Scientist: The target is a GspF domain-containing type II secretion system protein from Planctomycetales, possibly just one domain of it.

Its sequence is: MPEFQYTARELTGREVAGVLTAATQAEAASSLTGRSLFPLSIALAEEEVQQQKYAGRKVKVRLLATFFSQLADLLRSGVPLLRSLDLLDRQTKVGSLKLVLADVRDRVADGTPLATALGQHPGSSTT

The starting minibinder, with three helices, is: STPRERRLRRAARRTKRILILLIEGAIAIGDLPDFQRRAREILARVERTEFRADSYIDTAIHFAEEMARIAAETAQ

Co-folded model of the target and the binder:
């Protein structure tokens, strides 16, 4: 069953946060209410969001083998990880792989604008 | 700590995050129990361990090679 991240308010007015398991968001909300907690926010845990995002978009085994073999080759050649993924993204026609690579890019960004990210160097900002 | 050490820690954290997200994505799109099982084992090791950036790159290479091997064997 999926896990949900939540925040809620106790009857005392204190705000609490946690994780709970439920079949749906509505059931998660009902569970909190049953515990005398007033739900403020409920969202799928990050792992469950990834599972739903890619539902029905499985990748053929041969394409997975090719993608990961090419990734290993690039990394062994000294190409930085994020650049390697960017190169493979440009070469791949497999939509599900492109969704994974886009998600990685978006989640790694530290507020970097997308236009700048197209020329991004792997690493951190300088200070 | 030194500026160089701070830079290395930031690079390690960024590389770790990229690797975690890649492994999670692979689990989601790879419909193979052995592929997913091995990926989850590597993910757990990465999540619980603080490495230098070059060690995460070595782990990424190992991950990619393992995934390619398992996928290629299944395709036979």

What is the site like?

Colleague: It is a largely hydrophobic, helical surface around target L64, F68 and V100, with charged residues at its edges and a loop from R57 to K60. All structures and binding effects here are computed, not measured.

Scientist: The first step is D31N. What happens?

Colleague: Predicted binding is unchanged, so the start remains the current lead. In the binder's loop, D31 rests against target K58, while uncharged N31 has no stable partner. Backbone hydrogen bonds from binder A28 and I29 to the target loop also disappear, at no evident cost.

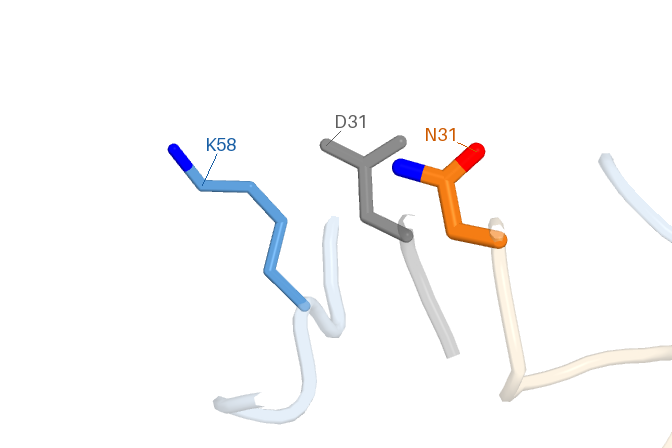
D31N beside target K58, with the old side chain gray, the new one orange and target residues blue. These views use one predicted model apiece and draw its polar contacts as dashes; the text goes by what most predictions agree on, which may be fewer bonds.

Scientist: What about E24A, in helix 1?

Colleague: It is predicted to be harmless, but is not kept. Neither side chain holds a contact with the target, so the glutamate seems dispensable.

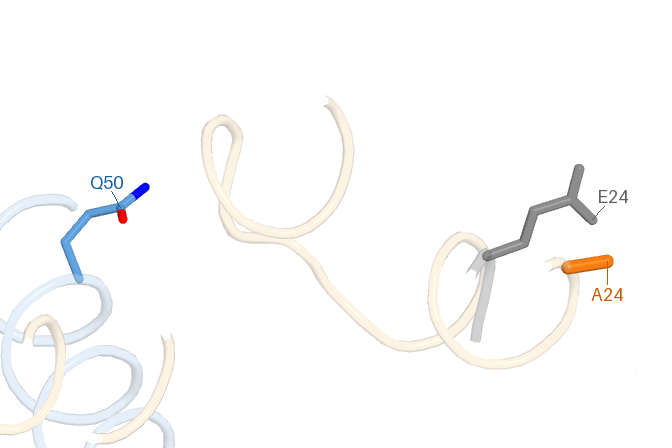
E24A near target Q50.

Scientist: And D34E, in helix 2?

Colleague: The calculation favors it, and it becomes the current lead. Neither acid engages the target. The binder shifts, bringing its A75 against target R62 while losing other contacts. Glutamate generally suits helices better than aspartate, which may contribute.

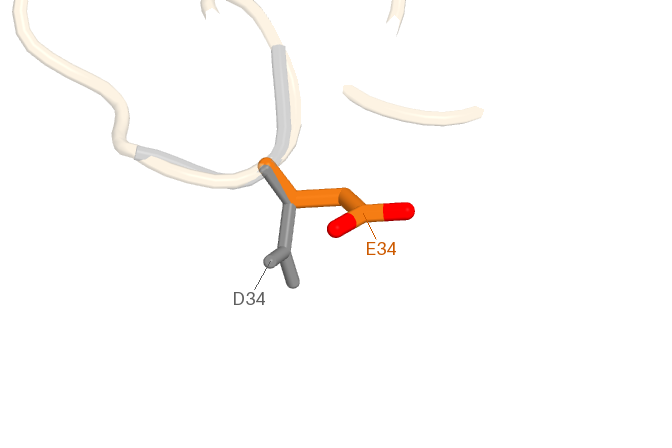
D34E, with the old binder laid onto the new pose.

Scientist: What does A12G do in helix 1?

Colleague: Predicted binding is improved, so the current lead now carries both edits. Position 12 makes no lasting contact either way, but the pose moves. Binder T15, I18 and L22 gain packing on target L81, L82 and F67, respectively, while binder F35, F63 and A64 leave target F68. Why glycine causes this is unclear.

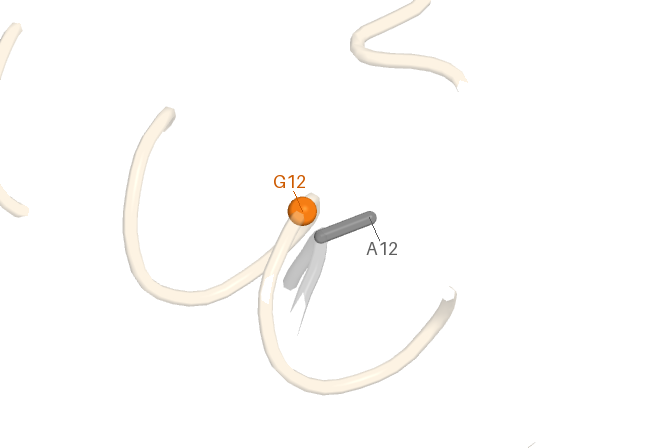
A12G, with the old binder laid onto the new pose.

Scientist: How does G25Q fare, further along that helix?

Colleague: It is predicted to be harmful and is dropped. Glycine only grazes target V100. Glutamine packs against it, but the binder moves, and its A28 and I29 lose the backbone hydrogen bonds they make to the target loop in the current lead. There is probably too little room.

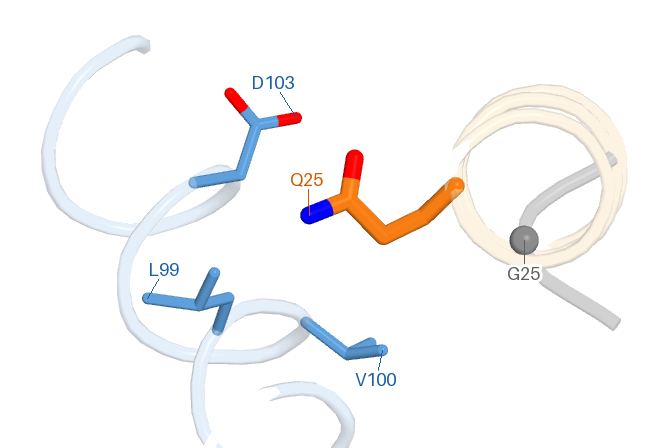
G25Q with target L99, V100 and D103.

Scientist: Next, R40K in helix 2?

Colleague: The prediction is neutral, and arginine stays. R40 lies against target E47 and forms a salt bridge that lysine does not maintain, so that pairing appears to add little.

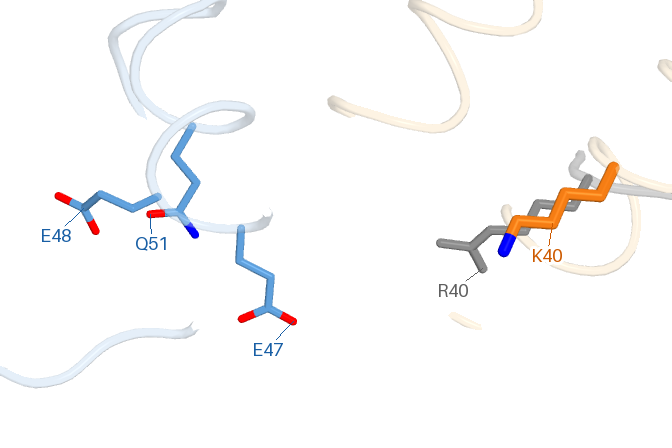
R40K with target E47, E48 and Q51.

Scientist: And L32V, in the loop?

Colleague: Predicted binding is unchanged, as is the current lead. Both residues pack against target V61, so a smaller hydrophobic side chain seems sufficient.

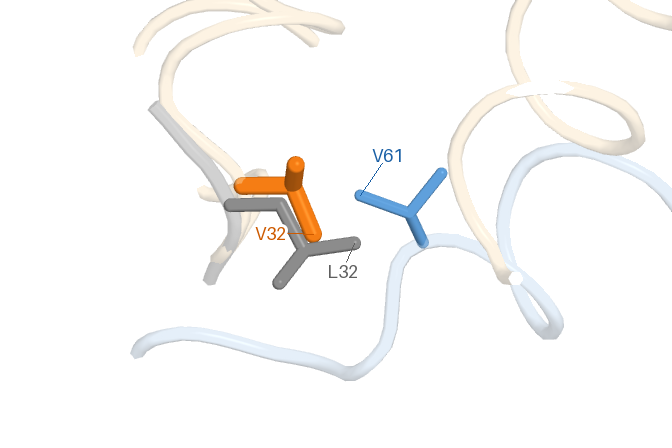
L32V beside target V61.

Scientist: What about F35V, in helix 2?

Colleague: The calculation disfavors it, so phenylalanine stays. The ring covers target V61 and L64, whereas valine holds neither, presumably lacking the reach. The pose also shifts, undoing the helix 1 contacts gained with A12G.

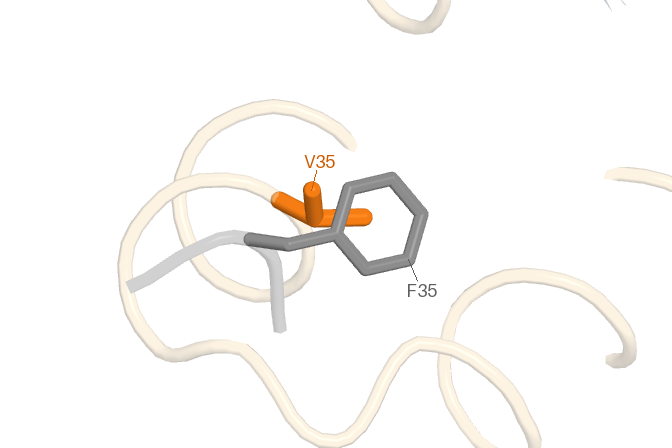
F35V, with the old binder laid onto the new pose.

Scientist: Back in the loop, what does D31E do?

Colleague: It is predicted to be deleterious and is not kept. In the current lead, D31 nestles against target V59 and K60 and hydrogen-bonds to the backbone of V59 and V61. Glutamate trades all this for a salt bridge with K60, and the binder moves. A close fit seems to matter more than charge pairing.

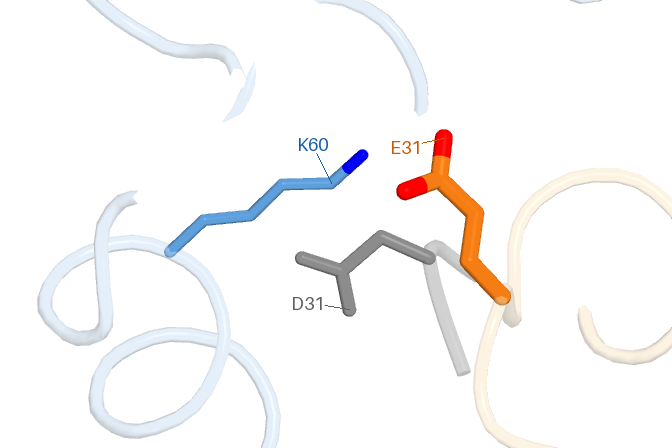
D31E with target K60, the old binder laid onto the new pose.

Scientist: And D31W?

Colleague: Predicted binding is sharply reduced, so D31 remains. Tryptophan abandons the target loop, packs on target L64, F68, S96 and L97, and hydrogen-bonds to S96. The displaced binder loses helix 1 contacts with target L81, F67 and F68. Together, the edits here suggest a short polar side chain, although asparagine's result comes from the earlier pose.

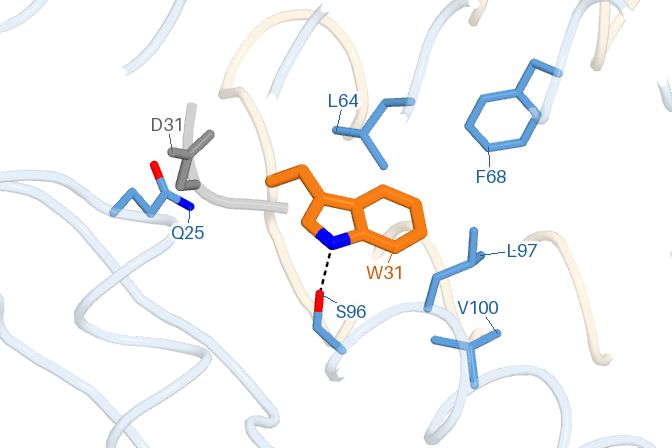
D31W with target L64, F68, S96 and L97, the old binder laid onto the new pose.

Scientist: How about A71P, in helix 3?

Colleague: This edit is predicted to be harmful and is set aside. Alanine sits against target A65. Proline also reaches target V61 and R62, but binder A75 loses those same partners. Lacking a backbone amide hydrogen, proline may distort the end of the helix.

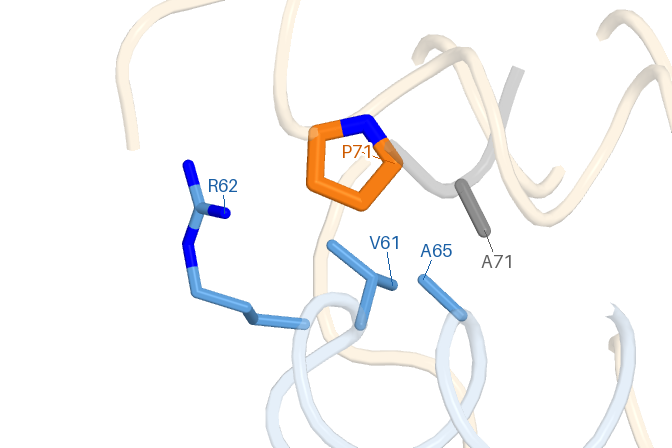
A71P with target V61, R62 and A65, the old binder laid onto the new pose.

Scientist: And E65M, in the same helix?

Colleague: Predicted binding is reduced, and glutamate stays. E65 forms a salt bridge with target R76, while uncharged methionine merely brushes R76 and target A72. The helix 1 contacts gained with A12G go too, so the bridge may help hold the pose.

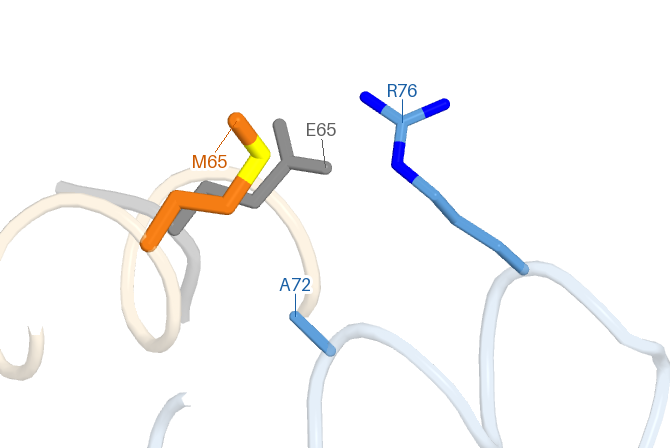
E65M with target A72 and R76.

Scientist: What does T74V do, near that helix's end?

Colleague: It is predicted to be neutral and is not adopted. Threonine hardly reaches target V61, and similarly shaped valine has no consistent contact. The hydroxyl appears unnecessary.

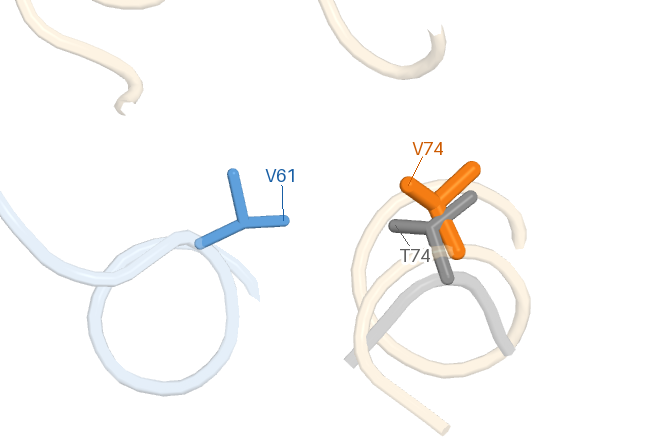
T74V near target V61.

Scientist: Returning to helix 1, what about E24D?

Colleague: The calculation has no real preference, so E24 stays. In the current lead it lies near target E46, another negative charge. The shorter aspartate avoids that encounter without benefit, suggesting any repulsion is weak.

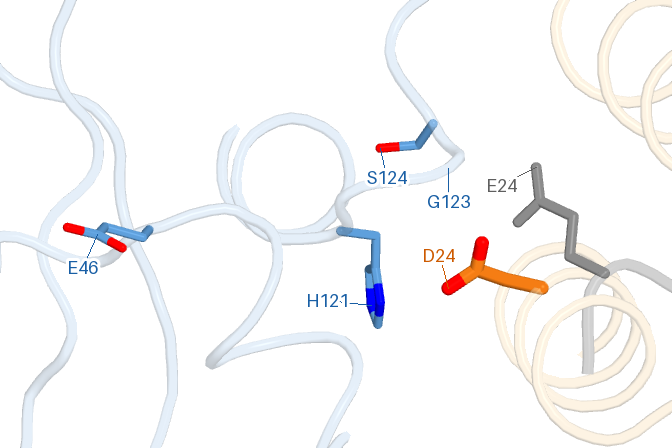
E24D with target E46, H121, G123 and S124.

Scientist: And G25W, next door?

Colleague: It is strongly disfavored by the calculation, and glycine is retained. Where glycine just skims target V100, tryptophan contacts target Y54, F67, F68, V94, S96, L97 and V100, with a hydrogen bond to S96. Yet binder T15, I18 and L22 lose target L81, V108 and F67, respectively. As with glutamine, the bulk probably keeps helix 1 from seating well.

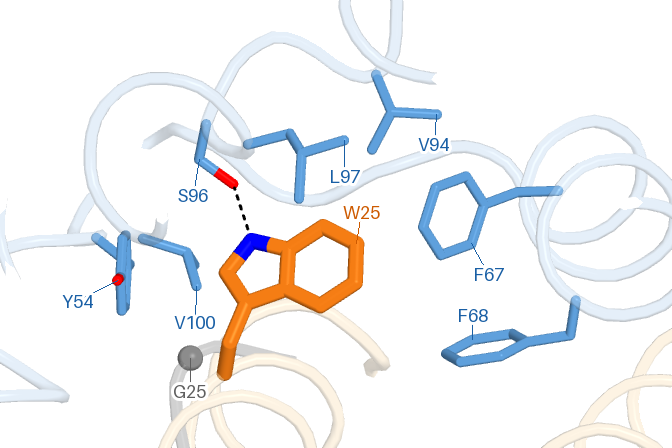
G25W with target Y54, F67, F68, S96, L97 and V100.

Scientist: What happens with A28E, at the end of helix 1?

Colleague: It is predicted to be harmless, though not carried forward. Glutamate gives up alanine's contact with target Q50 but keeps the packing on target Y54 and the backbone hydrogen bond to target K58. That bond needs no particular side chain, which may explain the tolerance.

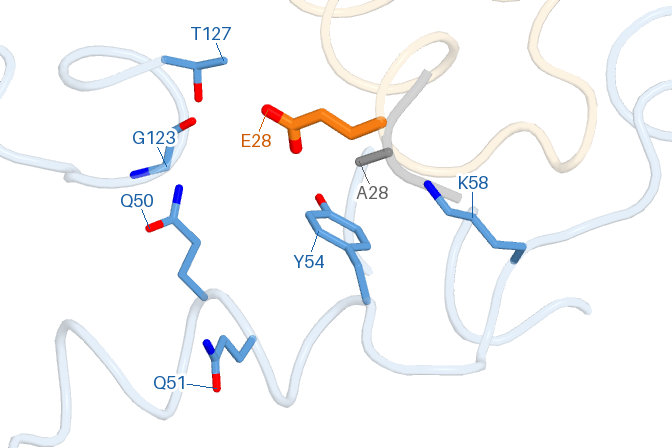
A28E with target Q50, Y54 and K58.

Scientist: And its neighbor, with I27L?

Colleague: Predicted binding is unchanged, and isoleucine stays. Neither isomer has a regular partner on the target, so the swap has little to disturb.

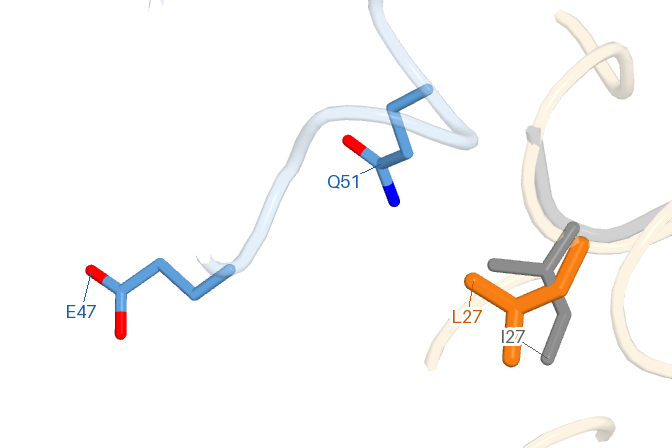
I27L near target E47 and Q51.

Scientist: What about T74A, in helix 3?

Colleague: The calculation disfavors it, so it is dropped. Alanine packs on target V61, which threonine only grazes, but binder T15, L22 and I29 lose target L81, F67 and S96, respectively. Since valine is tolerated, a branched side chain may help position the binder, though the local contacts do not explain the result.

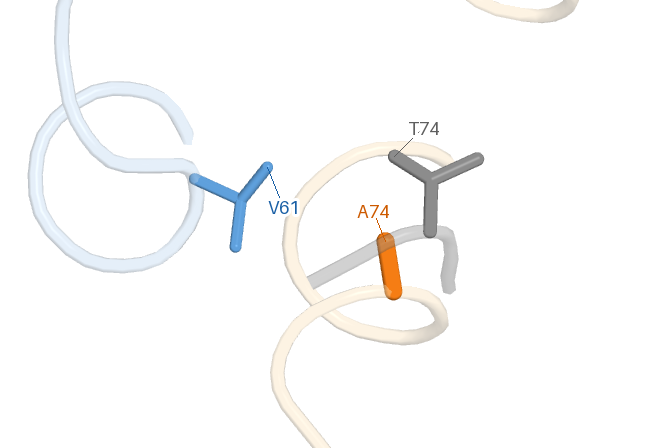
T74A beside target V61.

Scientist: Which design comes out best overall?

Colleague: The one with D34E and A12G, which is strongly favored over the start and has a confidently predicted interface.

Its sequence is: STPRERRLRRAGRRTKRILILLIEGAIAIGDLPEFQRRAREILARVERTEFRADSYIDTAIHFAEEMARIAAETAQ

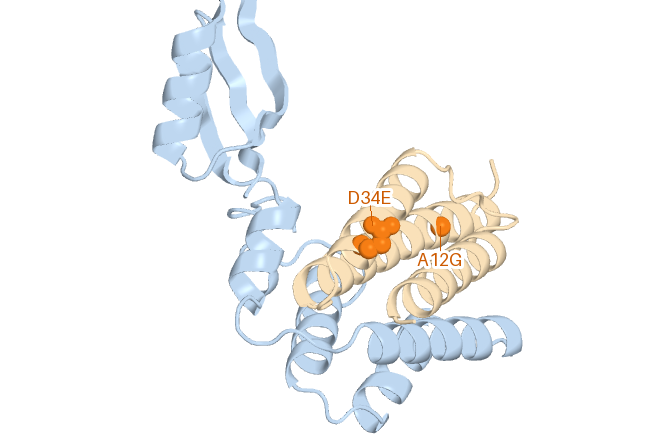
The final complex, with the target pale blue, the binder pale orange and the changed side chains as orange spheres.

Scientist: So what does this target want from a binder?

Colleague: The predictions favor a well-seated, hydrophobic face on helix 1. Binder I18, L21 and L22 cover target F67, L81, L82, L85, V104 and V108, and binder I29 fits among target Y54, V59, L64, L97 and V100. On helix 3, binder I61, A64, M67 and A68 cover the stretch from target F68 to R76. These roles rest on modelled contacts alone, as none of those positions is edited.

Among edited binder positions, the predictions favor glycine at 25, a short polar residue at 31 against the target loop, a large hydrophobic one at 35, an acid at 65 facing target R76, and threonine or valine at 74. E34 and G12 appear to help indirectly, while positions 24, 27, 28, 32 and 40 tolerate the swaps tried.

They disfavor bulk at binder 25 or 31, proline at 71, and trimming 35 or 74. Most disfavored edits cost binder T15 and L22 their hold on target L81 and F67, so be wary of new contacts that come at that price.